Mutating a minibinder against a bacterial PIN domain-containing protein

Target, a bacterial PIN domain-containing protein: MSAQKKEIFLLDANIIIHAHDLYYHMDRVPEFWRWLEFHADNGSIRMPKETHSEIKGGVKAQHVQWAKHKDVRKSLILAEDFEIALLNRVISEGYASDLNEIETEKIAMDPFLVAYALKDPQNRIVVSNEVSKPSKKRANRKVPDVCDALGVRCCNVFTLLRELDFRTDWQKVI

Starting binder, 65 residues: NRFRRKLRRFLRRLRRFFRKNFKEMFRIFSKKEKGKATKKELSELRMFFKIFEFIFEEFLDDLEQ

Computed backbone of the complex, before any changes:
Amino acid sequence: MSAQKKEIFLLDANIIIHAHDLYYHMDRVPEFWRWLEFHADNGSIRMPKETHSEIKGGVKAQHVQWAKHKDVRKSLILAEDFEIALLNRVISEGYASDLNEIETEKIAMDPFLVAYALKDPQNRIVVSNEVSKPSKKRANRKVPDVCDALGVRCCNVFTLLRELDFRTDWQKVI
Amino acid sequence: NRFRRKLRRFLRRLRRFFRKNFKEMFRIFSKKEKGKATKKELSELRMFFKIFEFIFEEFLDDLEQ
Repeated sequence: MSAQKKEIFLLDANIIIHAHDLYYHMDRVPEFWRWLEFHADNGSIRMPKETHSEIKGGVKAQHVQWAKHKDVRKSLILAEDFEIALLNRVISEGYASDLNEIETEKIAMDPFLVAYALKDPQNRIVVSNEVSKPSKKRANRKVPDVCDALGVRCCNVFTLLRELDFRTDWQKVI
Repeated sequence: NRFRRKLRRFLRRLRRFFRKNFKEMFRIFSKKEKGKATKKELSELRMFFKIFEFIFEEFLDDLEQ
């Protein structure tokens, strides 16, 4: 009987952006950001470097400064390179095999996120706040629908919170 | 010497990327120059350039540290 590998949640950039802008502003719920750091430190949460590069903003964007911090980058960024064969599979099977230049820009770094999960789909879960829209085609496909086409598990931030048991008093009960 | 260390890391990253991908990039580029590349091959070539741009941007960000 082989040992069970630890599951890793791979975060889309919108998890960080939406957390700060909509749900868990850093001045209001700092516990969420310490919780992210804790699970990045223990290996439950990672973000591919291509995905991380989409978190952009000025010096007043607290979540951007958080994401750029040396200690956060060290623990959060998935220390791997993508595999071009898997990336091409994600594009051709999840989006389209003949994307043009505009379409290639539109998908941004989304195919990298799915490709990293595809390296070990039994143990890697994509986390994205995008909402499934199965009727969308080509570059307009949403991350959950791309994941489904590739056999990659995908969940939203609320499932992540439940799976890793986020509570505002989490530091007191661990 | 921090610059030299960062430059060596960048060059290793580029060398690794090209070692893995140069034959396919060259094959498609050659077909493109002859007007024979398929739309799929052109799409793959665009992704190669996107990856190269990302590696270069990563180096520039590293220099700002």

The site combined a hydrophobic patch on the target (Phe82, Ile84, Leu87, Ile91, Met109 and Phe112) with a loop running from Ser97 to Asn100 and several charged residues. The binder's second helix made most of the contacts, while its first helix approached target Lys49 and Asp81. Every structure and outcome described here was computed, not measured in an assay.

1. R16K changed a first-helix arginine that formed a salt bridge with target Asp81. Binding was predicted to be comparable to that of the starting design, which remained the parent sequence, the one on which the next round was built. Lysine made the same salt bridge, suggesting that either positive side chain could serve.

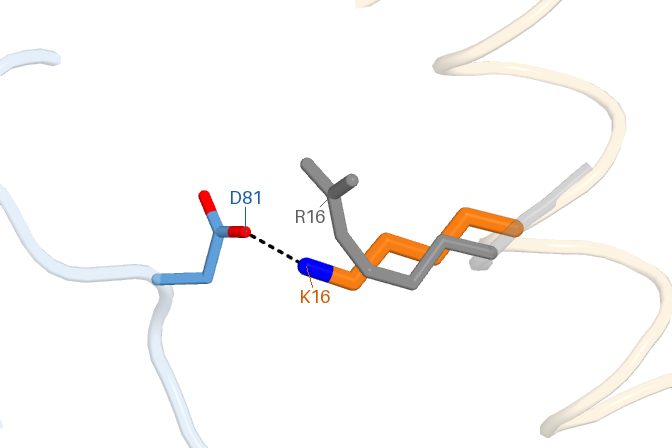
R16K beside target Asp81, with the old side chain in gray, the new one in orange and target residues in blue. These views use one predicted model apiece and draw its polar contacts as dashes; some don't hold up in repeat predictions, and the text doesn't count them.

2. E53R reversed the charge of a second-helix glutamate that had no steady contact with the target. The model suggested that this enhanced recognition, and the mutation was kept. Arg53 formed a salt bridge with target Glu105, although binder Lys40 lost its contact with target Ser97. The gain probably came from offering an acidic target residue an opposite charge.

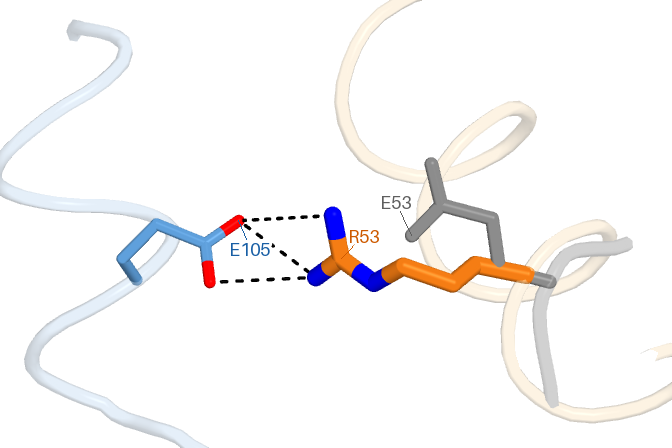
E53R beside target Glu105.

3. E44R replaced a second-helix glutamate that only grazed target Asn88. With it in place, the target was predicted to be engaged better than by the parent sequence, and it was carried forward. Arg44 also just grazed Asn88. Elsewhere, binder Lys40 regained target Ser97 and binder Met47 lost target Leu87. These contacts did not clearly explain the gain, though a more positive helix may have suited the site's many acidic residues.

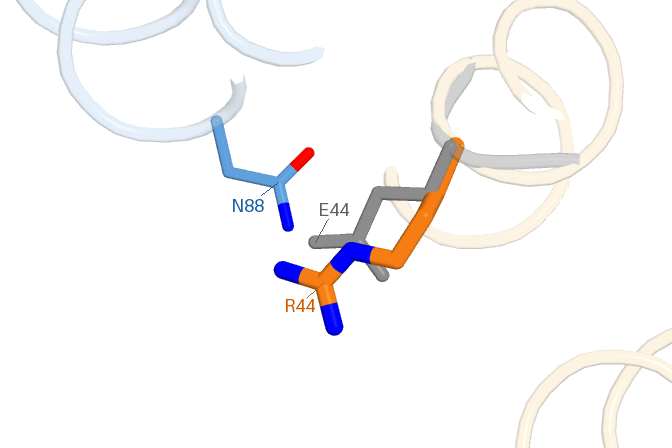
E44R beside target Asn88.

4. K39N+S43I altered two second-helix residues facing the target's loop. Lys39 brushed target Asp98, while Ser43 rested against Asp98 and Leu99 and hydrogen-bonded to the Leu99 backbone. Binding was expected to be far poorer, and the pair was dropped. The binder could not be placed reliably on the target. Isoleucine is bulkier than serine and lacks its hydroxyl, so it may have fitted the loop badly, but its effect was not separated from that of K39N.

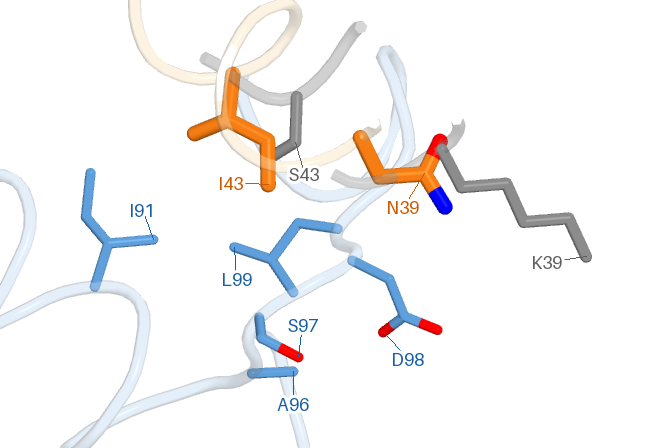
K39N+S43I with target Ile91 and Ala96 through Leu99.

5. R46K exchanged a second-helix arginine that hydrogen-bonded to the backbone of target Leu99 and lay against Asn100 and Glu101. The model suggested that this greatly hindered recognition, so the parent sequence stood. Lys46 kept the packing but lost the hydrogen bond, and binder Lys50 shifted its packing from target Thr104 to Ala108. Charge alone was apparently insufficient, although the contacts did not establish why the penalty was so large.

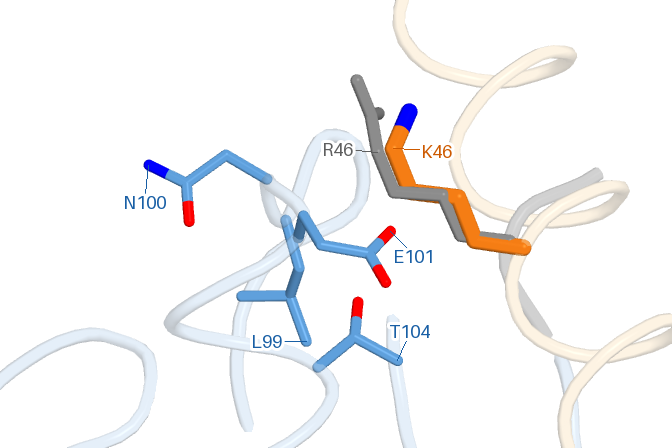
R46K with target Leu99, Asn100, Glu101 and Thr104.

6. R16K was tried again, now alongside Arg44 and Arg53 in a binder whose Arg16 still paired with target Asp81. The modelled variant engaged the target about as well as the parent sequence and was not retained. The salt bridge survived, and binder Arg44 settled against target Asn88. The two positive residues again appeared interchangeable at position 16.

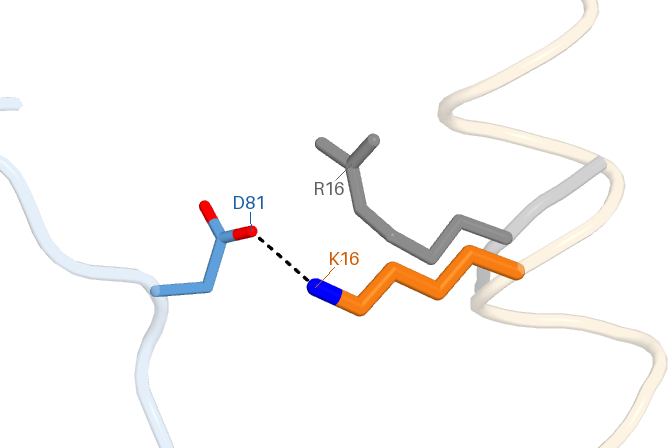
R16K beside target Asp81.

7. E58R reversed the charge of a glutamate late in the second helix that lightly touched target Lys49. Predicted binding was comparable, and the parent sequence was unchanged. Arg58 made only a glancing contact with target Ser53. Binder Lys50 gained packing against target Met109, and binder Arg13 no longer sat close to target Lys49. Position 58 was probably too peripheral to matter much.

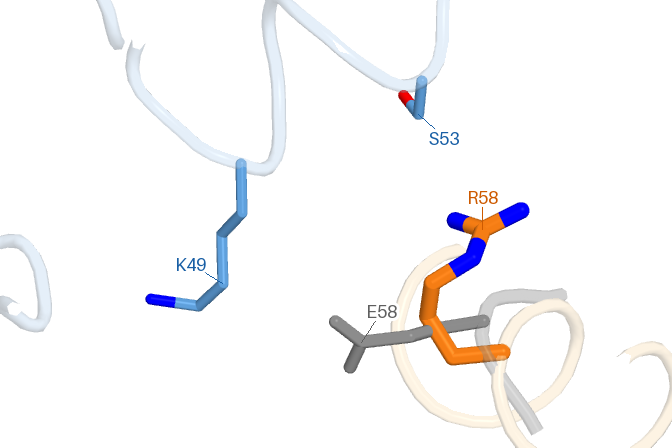
E58R with target Lys49 and Ser53.

8. I51F enlarged a second-helix isoleucine that nestled against target Phe82 and Phe112. The model pointed to much weaker recognition, and the mutation was discarded. Phe51 kept both partners and reached target Glu50, while binder Arg44, Met47 and Lys50 also gained contacts. A rigid ring may have crowded a space suited to isoleucine and shifted the helix, a reminder that more contact need not mean a better fit.

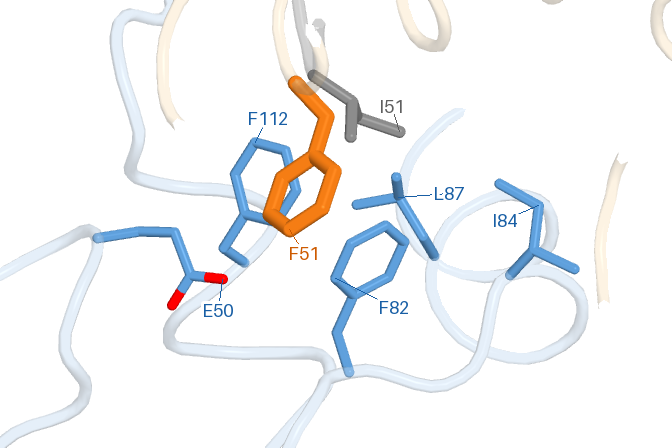
I51F with target Glu50, Phe82, Ile84, Leu87 and Phe112.

9. K40T+K50R changed two second-helix lysines. Lys40 leaned on target Ser97, while Lys50 touched target Thr104 and hydrogen-bonded to the backbones of Thr104 and Ala108. With both mutations in place, predicted engagement was worse than for the parent sequence, and neither was kept. Thr40 added a hydrogen bond to the Ser97 backbone, and Arg50 preserved both hydrogen bonds while moving its packing to Ala108. Binder Ser43, however, stopped packing against target Leu99. The fit along the loop may have suffered, though neither mutation could be singled out.

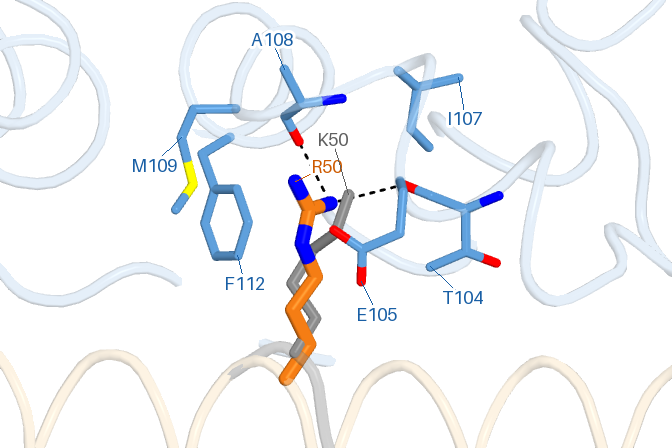
K50R with target residues including Thr104, Ala108 and Met109.

10. F54S removed a second-helix aromatic ring that lay across target Lys49, Glu50, Ser53 and Met109. Binding was predicted to be far poorer, so Phe54 stayed. No dependable bound arrangement emerged. Phenylalanine can cover both a methionine and the carbon stems of charged side chains, and the small, polar serine probably left that surface bare.

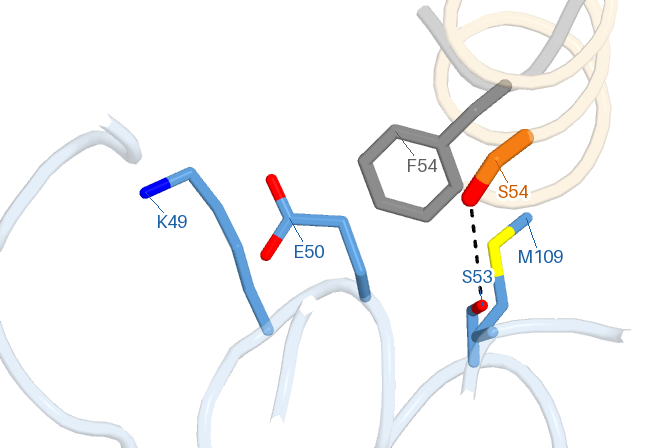
F54S with target Lys49, Glu50, Ser53 and Met109.

11. S43P+F48H replaced the serine that held target Asp98 and Leu99 and a second-helix phenylalanine that rested on target Ile84. The model suggested that the pair severely hindered recognition, and it was rejected. The binder's position was too uncertain for contacts to be read. Proline lacks serine's hydroxyl and tends to disrupt helices, while histidine is a more polar partner for isoleucine, so either could have contributed.

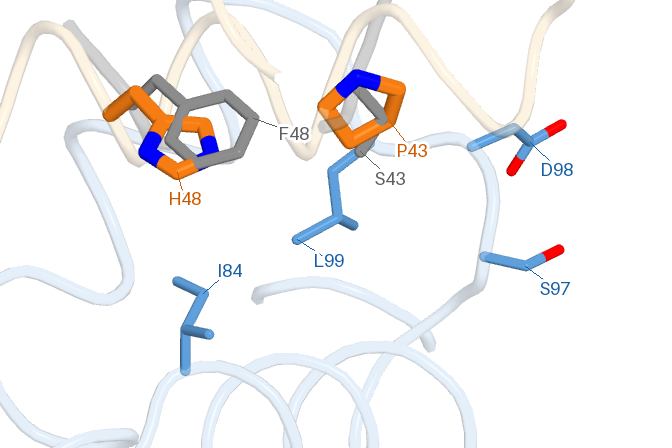
S43P+F48H with target Ile84, Ser97, Asp98 and Leu99.

12. R9K+R13D changed two first-helix arginines. Arg9 had no lasting target contact, and Arg13 sat near the like charge of target Lys49. With the pair in place, the target was predicted to be engaged better than by the parent sequence, and both were adopted. Neither new residue made a steady contact, while binder Lys50 gained packing against target Met109. Relief of repulsion at position 13 was plausible but unproven, since the mutations came together and the same proximity had vanished in round 7 without benefit.

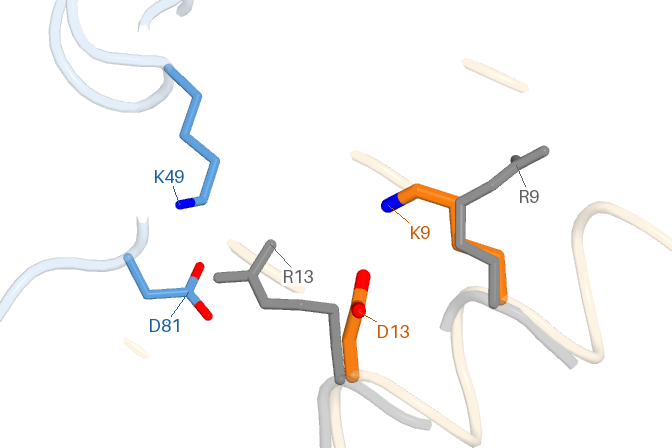
R9K+R13D with target Lys49 and Asp81.

13. E33A trimmed a first-helix glutamate that made no consistent contact with the target. Binding was expected to be comparable, and the mutation was not carried forward. Alanine found no partner either, so the position probably lay too far from the site for its charge to count.

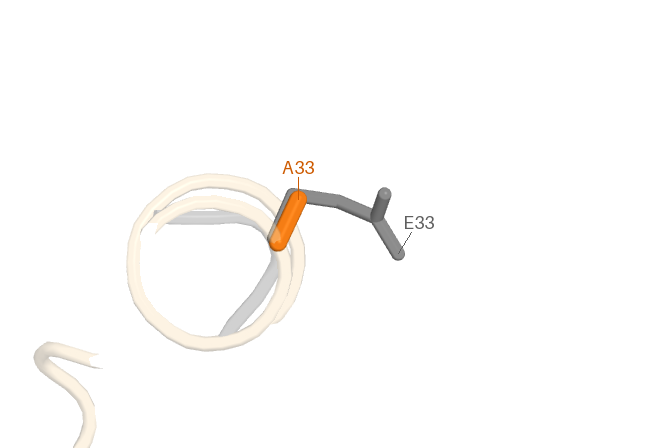
E33A, with no target residue near enough to be drawn.

14. F29A+R46N replaced first-helix Phe29, which had no steady target partner, and Arg46, which bonded to the backbone of target Leu99 and touched Asn100 and Glu101. The model suggested little effect on recognition, and the parent sequence stood. Ala29 stayed out of contact, while Asn46 lost the hydrogen bond and packed against target Glu101 and Thr104. Loss of that bond was therefore unlikely to be the whole explanation for round 5. The shorter, neutral asparagine may have found a compensating fit, although F29A could also have played a part.

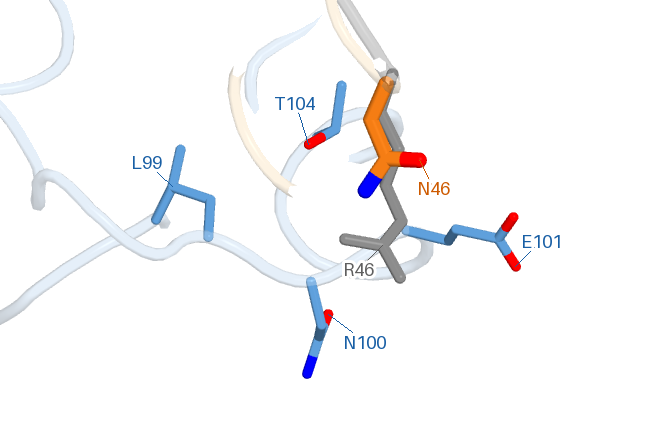
R46N with target Leu99, Asn100, Glu101 and Thr104.

15. M47L swapped a second-helix methionine that contacted target Leu87, Ile91 and Phe112. In the prediction, the variant engaged the target about as well as the parent sequence, and it was not kept. Leu47 held on to Leu87 and Ile91 but no longer reached Phe112. A shorter hydrophobic side chain thus seemed sufficient here.

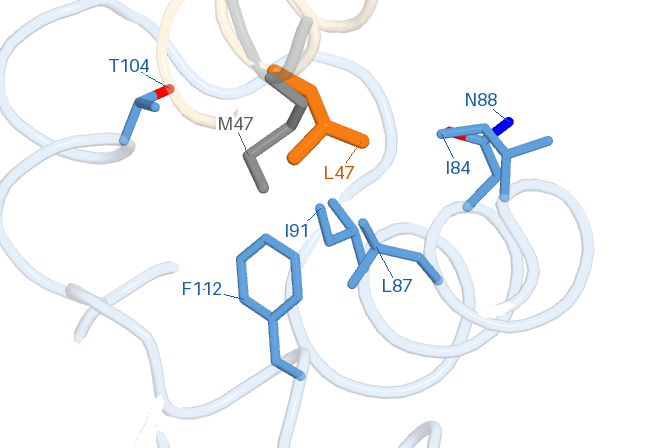
M47L with target residues including Leu87, Ile91 and Phe112.

16. R16K+N21H+M47I+F52V altered both helices. In the first, Arg16 by now only skimmed target Asp81, and Asn21 grazed target Ile84. In the second, Met47 contacted target Leu87, Ile91 and Phe112, while Phe52 had no steady partner. Binding was predicted to be better, and all four mutations entered the parent sequence. Lys16 formed a salt bridge with Asp81, His21 packed against Ile84, Ile47 retained only Ile91, and Val52 made no steady contact. The gain could not be assigned to any one mutation, and R16K alone had made little difference in earlier parent sequences.

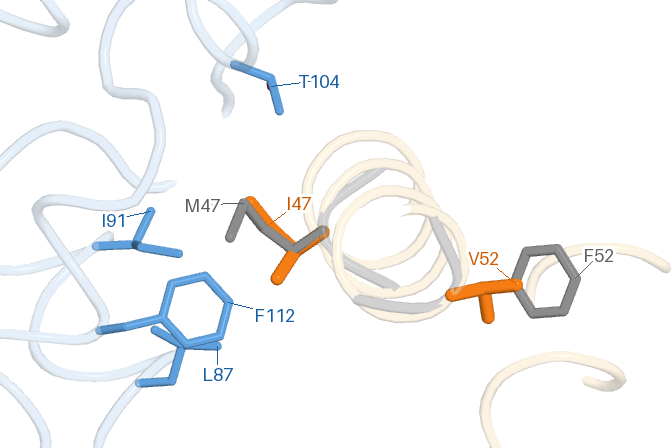
M47I+F52V with target Leu87, Ile91, Thr104 and Phe112.

17. F48D put an aspartate in place of the phenylalanine resting on target Ile84. The model suggested that this hindered recognition, and Phe48 was retained. Asp48 scarcely reached Ile84. A short, charged side chain was probably a poor substitute for a ring covering a hydrophobic residue.

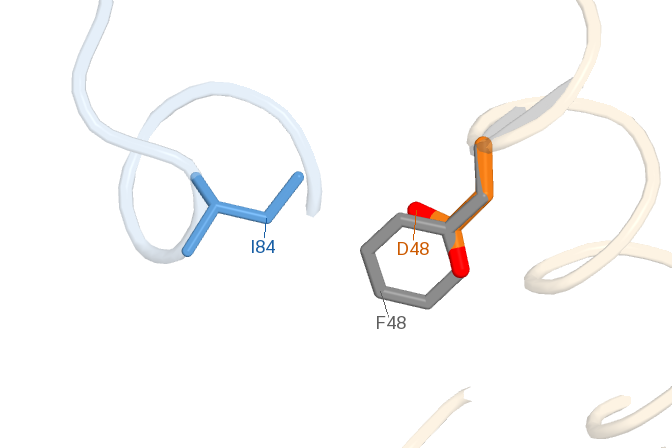
F48D beside target Ile84.

18. K39S shortened the second-helix lysine that brushed target Asp98. With it in place, computed engagement roughly matched that of the parent sequence, which was left unchanged. Ser39 touched Asp98 just as lightly. The lysine appeared dispensable, which made S43I the likelier cause of the loss in round 4, though asparagine at position 39 was never tested alone.

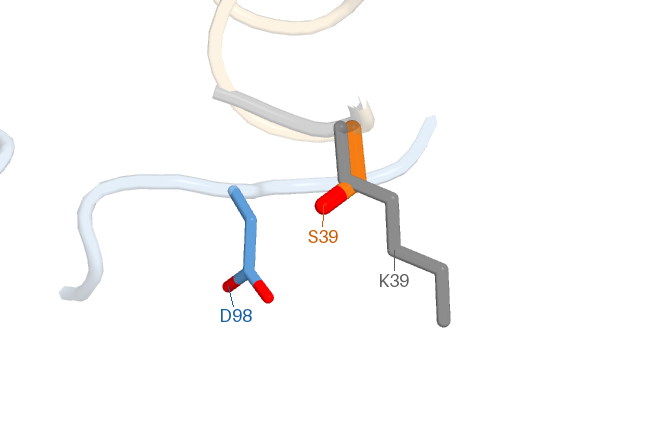
K39S beside target Asp98.

19. H21N restored the original asparagine where first-helix His21 lay against target Ile84. Binding was predicted to be comparable, and the parent sequence kept its histidine. Asn21 made only faint contact with Ile84. The histidine's packing therefore seemed to add little, suggesting that the gain in round 16 came from one or more of the other mutations.

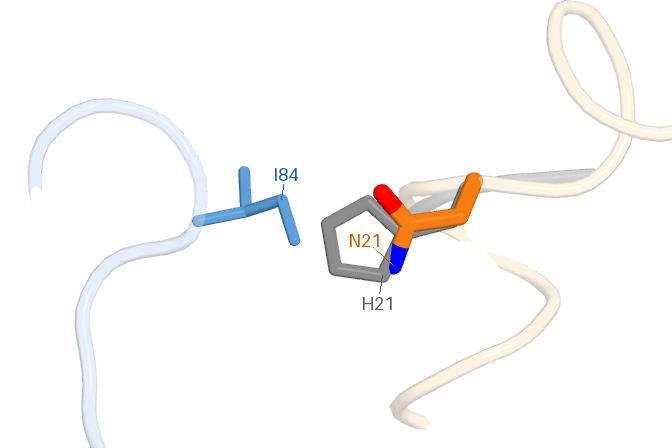
H21N beside target Ile84.

The best design was the one from round 16, carrying R9K+R13D+R16K+N21H+E44R+M47I+F52V+E53R. It was predicted to bind far better than the starting design, with a confidently modelled interface.

Final binder: NRFRRKLRKFLRDLRKFFRKHFKEMFRIFSKKEKGKATKKELSRLRIFFKIVRFIFEEFLDDLEQ

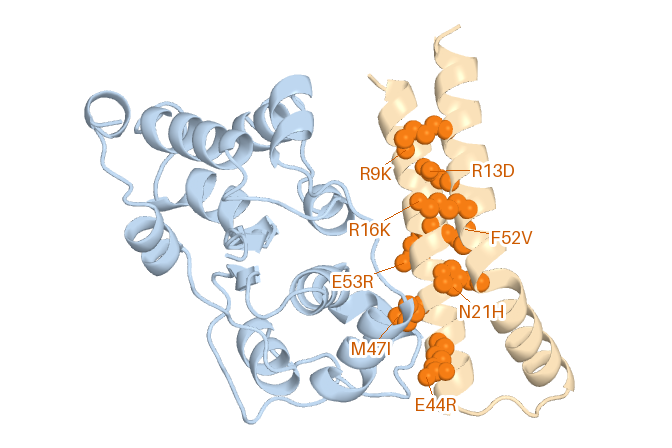
The whole final complex, with the target in pale blue, the binder in pale orange and side chains that differ from the start as orange spheres.

For this target, the predictions favored a second helix with a closely fitted hydrophobic face. Binder Phe54 covered target Met109 and its neighbors, binder Ile51 met target Phe82 and Phe112, and binder Phe48 rested on target Ile84. Position 47, against target Ile91, accepted methionine, leucine or, alongside other mutations, isoleucine.

Around that face, the predictions favored polar side chains able to reach the target's backbone: a small serine at binder position 43 and an arginine at 46 for Leu99, and a lysine at 50 for Thr104 and Ala108. The evidence for positions 43 and 50 came only from paired mutations, and asparagine was tolerated at 46 in one pair. Arginine was preferred over glutamate at binder positions 44 and 53, the latter pairing with target Glu105. Either lysine or arginine at 16 could pair with target Asp81, and removing the positive charge near target Lys49 may have helped.

The predictions argued against phenylalanine at binder position 51, serine at 54, lysine at 46 and aspartate at 48, and, less certainly, against a bulky or helix-breaking residue at 43.